User: The target is a double-stranded DNA-binding protein from flowering plants. How does the starting minibinder sit on it?

Target: MADPELEAIRQRRMQELMAQHGVGGSGGKQQNPEQQRANEDAKREAEERRQMMLSQILSAEARERIARIALVKPEKAKGVEDVILKAAQMGQIAEKVSEERLISLLEQINNQTTKQTKVTIHRRRSVLDDDD

Starting binder: SAKEEILWAILAIAIAAIWRFNDNDGDGDGGPVPVPAAVVVPDGNGNVRVEEELVPFKSRDDIIDRAARTFQEATELIRSQ

Expert: All structures and binding effects here are computed, not measured. The binder's first helix lays W8, L11, I15 and W19 along a hydrophobic target surface including V80, V83, L105 and I109. Its second helix forms salt bridges with target D82 and K86, while its second strand pairs with the backbone of target V119 and I121.

User: How would the binder fare with A12L, D43E and E52T?

Expert: Far worse than the start, by prediction. In the first helix, L12 reaches beyond alanine's partner, target Q108, to L105 and I109. The binder shifts, losing its backbone bond to V119. Neither loop E43 nor strand T52 holds a contact, so crowding by leucine is plausible, though not isolated.

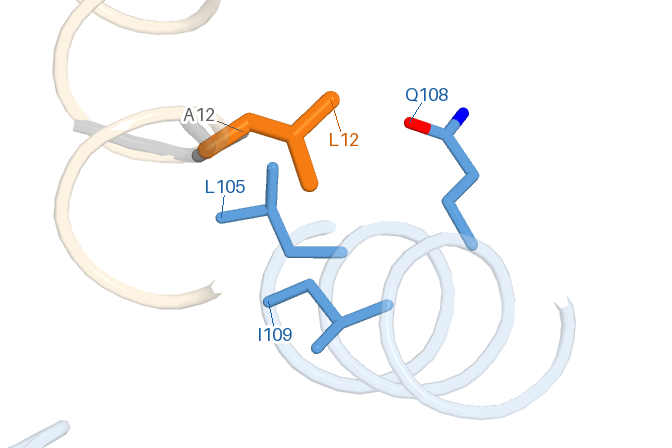
A12L beside target L105, Q108 and I109, with the old side chain gray, the new orange and target residues blue. These views use one predicted model apiece and draw its polar contacts as dashes; the text follows the consensus of the predictions, so the two can differ.

User: Do I18L, V48L and E52L help or hurt?

Expert: They are predicted to be neutral. First-helix L18 settles against target G79, while strand position 48 loses its backbone bond to I121 and L52 only grazes Q112. The strand pairing may be dispensable.

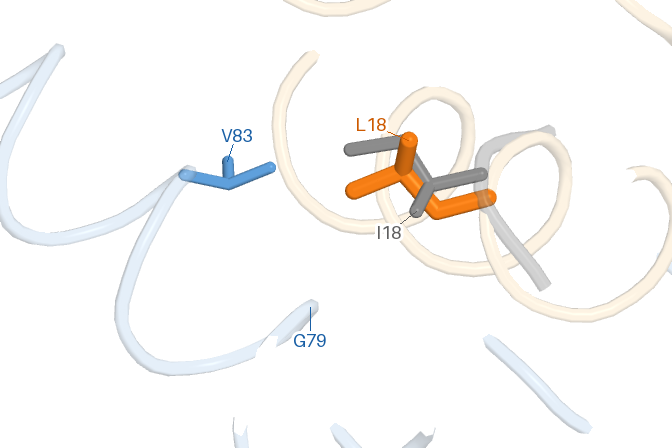
I18L with target G79 and V83.

User: Does L11M raise, lower or preserve binding?

Expert: It raises predicted binding and becomes the running best. Both side chains touch target V83 and A87, but flexible, unbranched methionine may fit them more comfortably. The binder shifts, bringing its F71 onto A87 and M90 while giving up the V119 bond and K86 salt bridge.

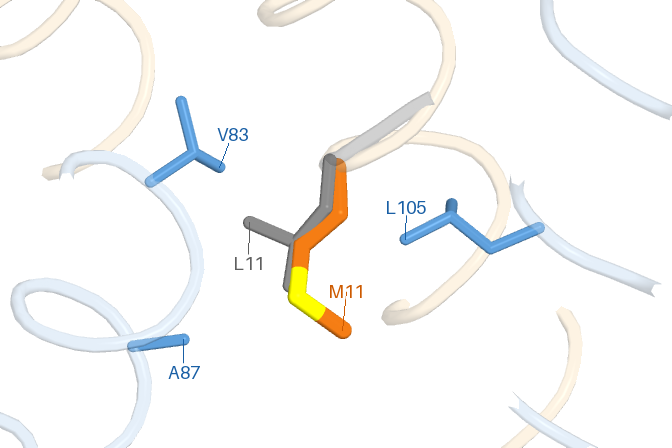
L11M with target V83, A87 and L105.

User: How would N24L compare?

Expert: Likely on par with the running best. Neither asparagine nor leucine at this first-helix position holds a target contact.

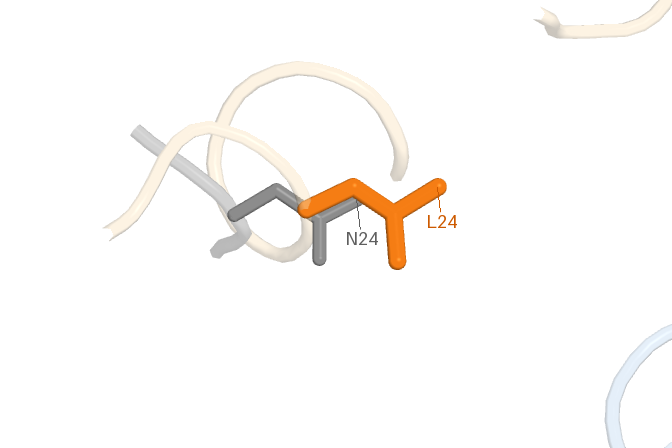
N24L, with no target residue close enough to draw.

User: How do you rate A16T, E52T and T75N?

Expert: Neutral, as modelled. T16 rests against target Q112, second-helix N75 hydrogen-bonds to Q92, and T52 stays peripheral. The added contacts bring no evident gain, and L11M alone carries forward.

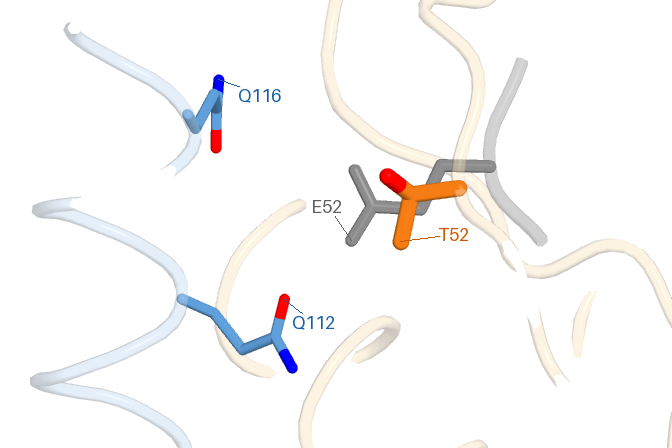
E52T with target Q112 and Q116.

User: What does R20Q do to binding?

Expert: It is expected to preserve it. The first-helix arginine only brushes target Q116, so losing that touch and its charge apparently costs little.

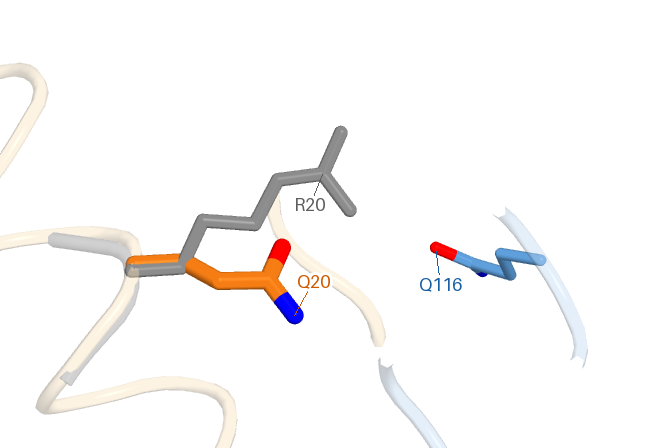
R20Q with target Q116.

User: Suppose the binder carries A68M?

Expert: It likely matches the running best. The longer second-helix side chain adds target A87 to K86 and M90, but the binder shifts and its F71 leaves A87 and M90, perhaps an even trade.

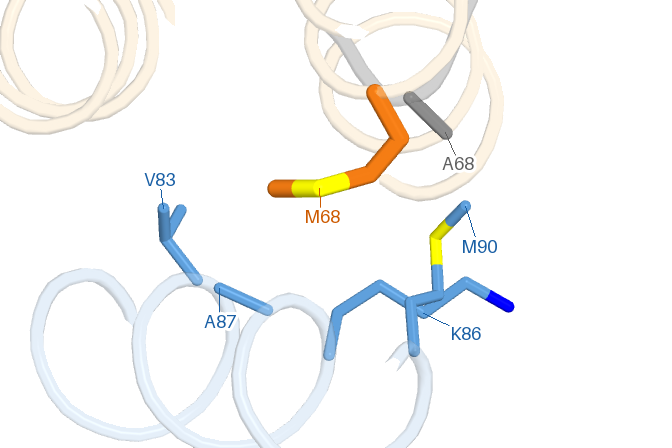
A68M with target V83, K86, A87 and M90.

User: Does R20K help or hurt?

Expert: Neither, by prediction. Lysine keeps both the positive charge and arginine's glancing contact with target Q116.

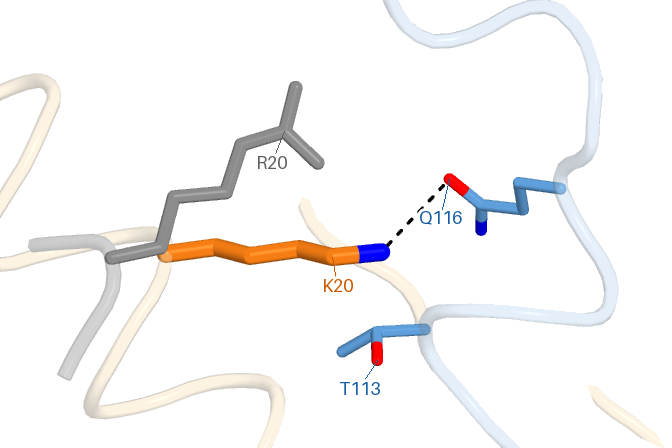
R20K with target T113 and Q116.

User: Do N22G, L54M and Q72R alter binding?

Expert: Predicted binding holds level. G22 loses a faint touch on target E75, strand position 54 stays out of contact, and second-helix R72 loosens against M90. The binder shifts, losing its salt bridge to D82 but gaining one to R101, which may compensate.

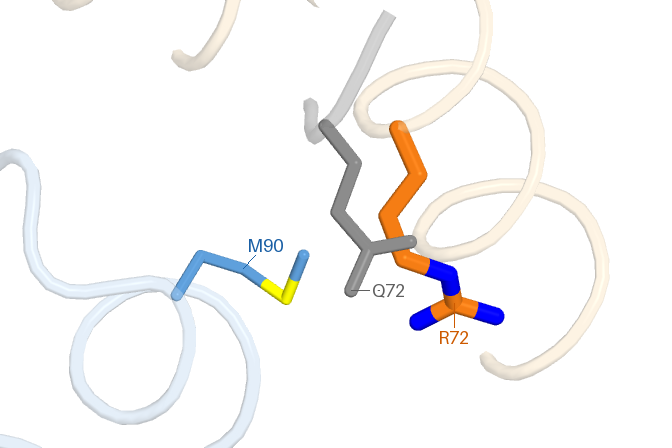
Q72R with target M90.

User: How would E4F, I15L and E52Q fare?

Expert: Likely worse than the running best. First-helix F4 now leans on target R101, L15 keeps isoleucine's partners and adds G79, and Q52 stays marginal. Binder A14, A68 and F71 each lose a contact, suggesting poorer seating, but no single mutation can be blamed.

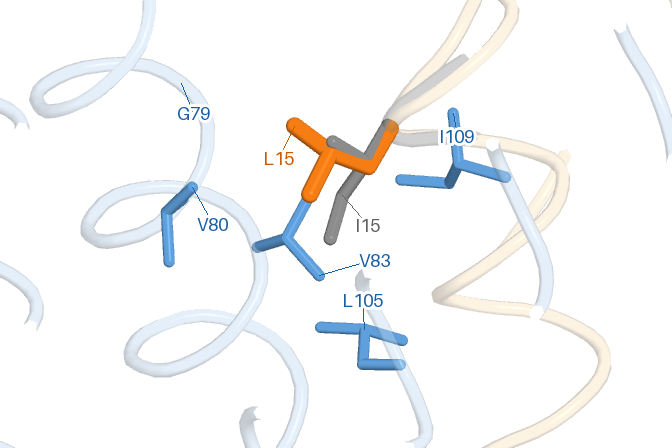
I15L with target G79, V80, V83, L105 and I109.

User: What is your rating of E4L, I15G and A16G?

Expert: Neutral in the predictions. G15 gives up most of isoleucine's hydrophobic packing, G16 still only skims the target, and L4 meets target Q92. Binder L7 and W8 gain contacts with A87, possibly compensating. The tolerance is surprising, since glycines also tend to destabilize helices.

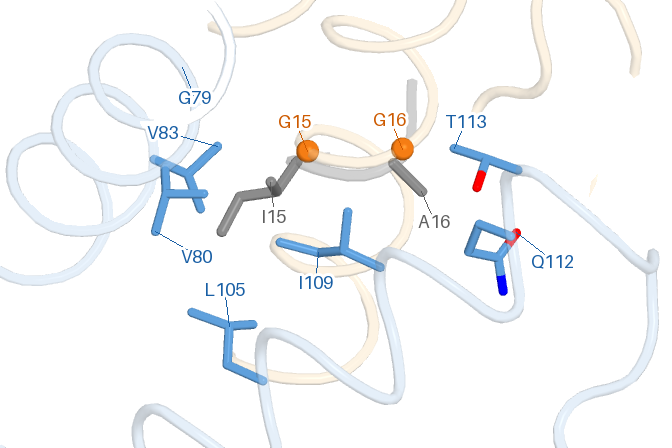
I15G and A16G with target G79, V80, V83, L105, I109, Q112 and T113.

User: Do A12H, P36N and E52Y raise or lower binding?

Expert: They are expected to preserve it. H12 adds target L105 to Q108, Y52 rests on Q112, and first-strand N36 still just brushes Q116. Position 12 can evidently accept something larger than alanine.

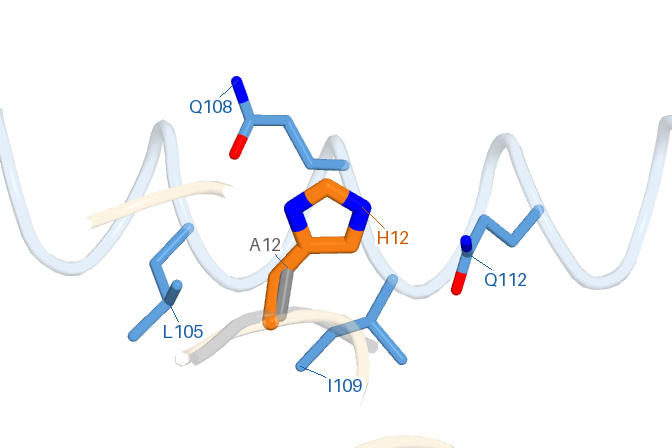
A12H with target L105, Q108, I109 and Q112.

User: How would the binder do with I13K?

Expert: Likely as well as the running best. Lysine loosens this first-helix position's hold on target Q112, suggesting that contact contributes little.

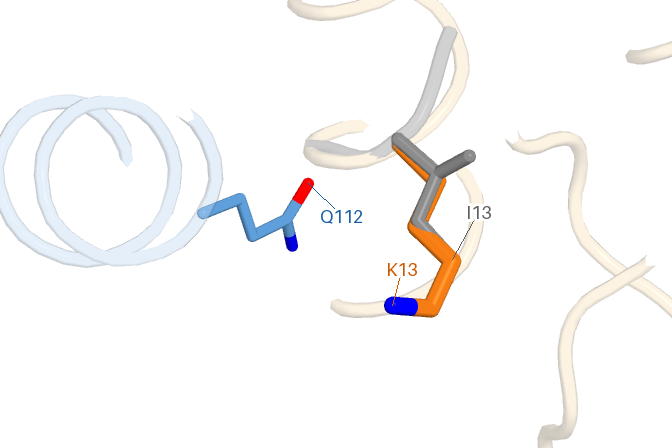
I13K with target Q112.

User: Do G28A, P36Y and V39R help or hurt?

Expert: They are predicted to help, and join L11M in the running best. Tyrosine's broad ring lies against target Q116, which proline hardly reaches. Loop A28 and strand R39 hold no target contact, making Y36 the likeliest contributor, though none is tested alone.

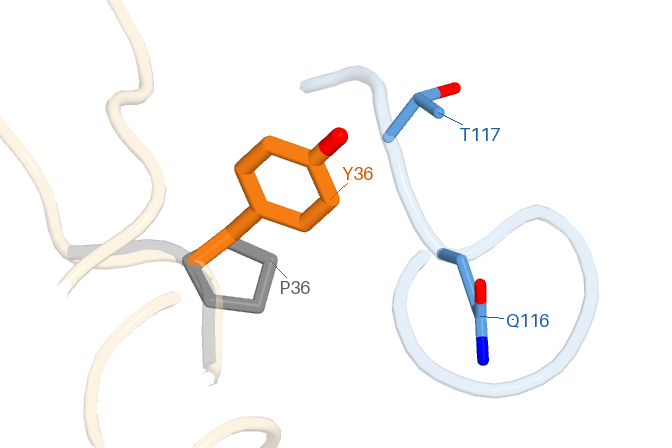
P36Y with target Q116 and T117.

User: What does M11L do to binding in this candidate?

Expert: It lowers predicted binding, so methionine stays. Leucine still touches target V83 and A87, but binder F71 loses A87. This mirrors L11M and supports a subtle preference of shape.

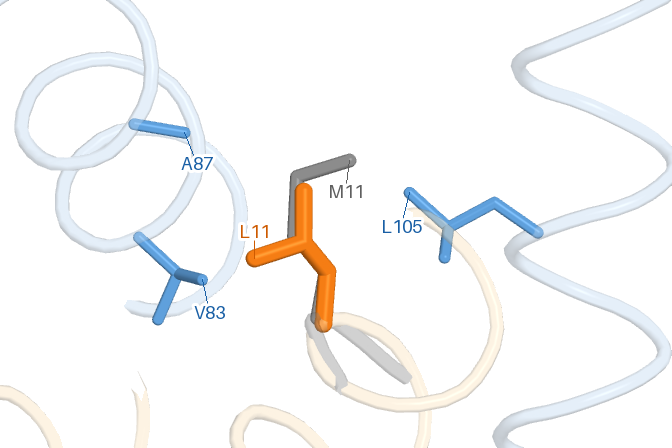
M11L with target V83, A87 and L105.

User: How would A12I, I15K and R49M fare?

Expert: Far worse than the running best, by prediction, with no reliable bound arrangement to inspect. K15 would put a charge among target V80, V83, L105 and I109, and branched I12 might crowd Q108. Strand R49 has no steady contact to lose, so the helix mutations are the likelier causes.

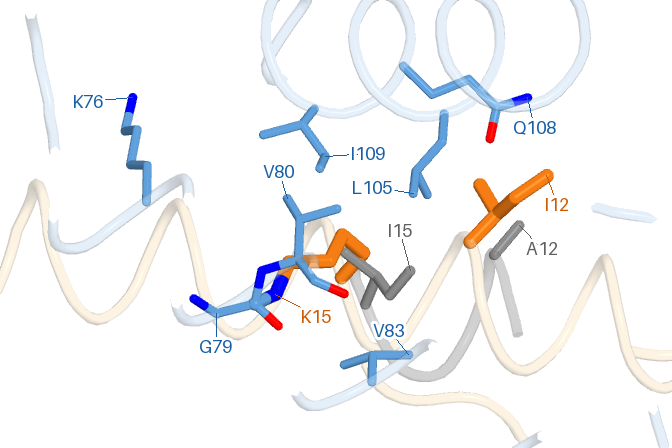
I15K and A12I with target K76, G79, V80, V83, L105, Q108 and I109.

User: How do A2G, R20K and F71Y rate?

Expert: Neutral, as computed. Position 2 makes no contact, K20 loses the hydrogen bond arginine now makes to target T113's backbone, and Y71 keeps Q92 but leaves A87 and M90. A restored salt bridge from binder D65 to K86 may offset this.

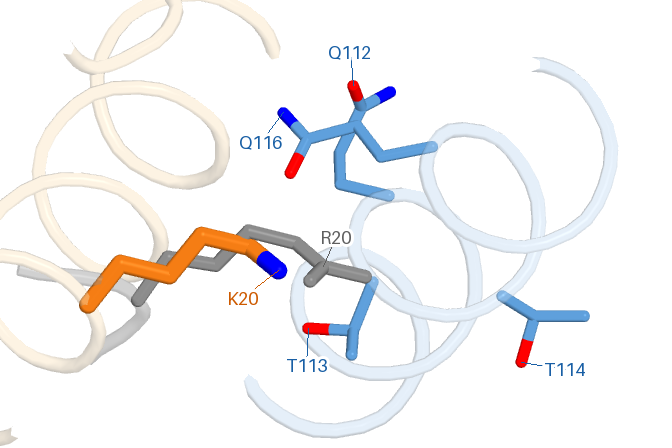
R20K with target Q112, T113, T114 and Q116.

User: Does F71M change binding?

Expert: It is predicted to preserve it. Methionine keeps target A87 while losing M90 and Q92, so an aromatic ring seems optional at this second-helix position.

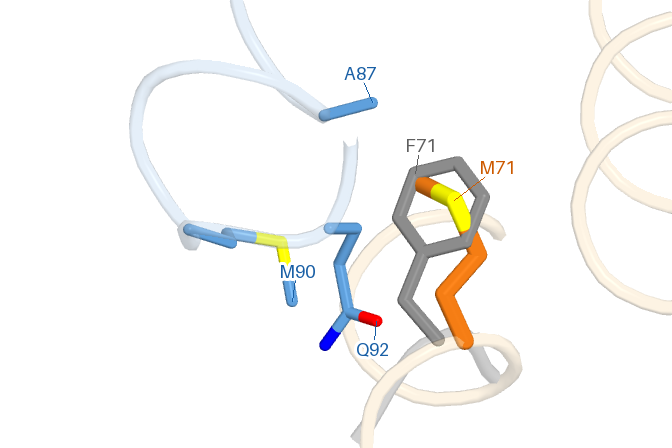
F71M with target A87, M90 and Q92.

User: Which design comes out best, and what does this target want?

Expert: The design with L11M, G28A, P36Y and V39R, which is predicted to bind better than the start and has a confidently modelled interface.

Final binder: SAKEEILWAIMAIAIAAIWRFNDNDGDADGGPVPVYAARVVPDGNGNVRVEEELVPFKSRDDIIDRAARTFQEATELIRSQ

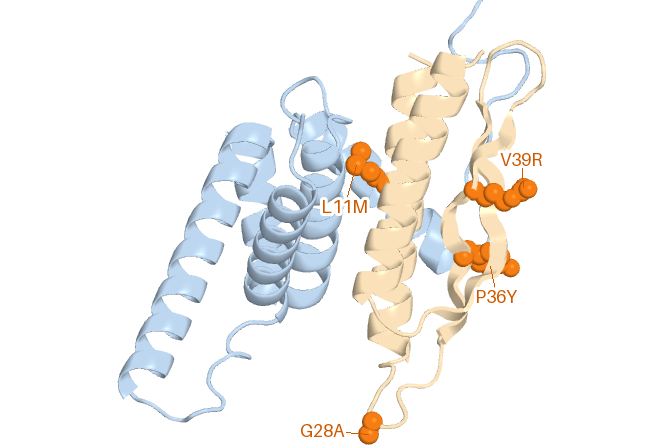
The final complex, target pale blue and binder pale orange, with side chains that differ from the start as orange spheres.

The predictions favor a hydrophobic face on the binder's first helix, most clearly methionine over leucine at 11, against target V83 and A87. I15 sits among V80, V83, L105 and I109, flanked by W8 and W19, neither of which is varied. In the second helix, binder I64, A68 and F71 cover target K86, A87 and M90, with latitude at 68 and 71. At the edge, binder Y36 against target Q116 is favored together with A28 and R39, while binder positions 13, 20 and 24 tolerate the changes tried.

The predictions argue against leucine or isoleucine at 12, where alanine and histidine are tolerated, and against lysine or perhaps leucine at 15, although each appears only alongside other mutations.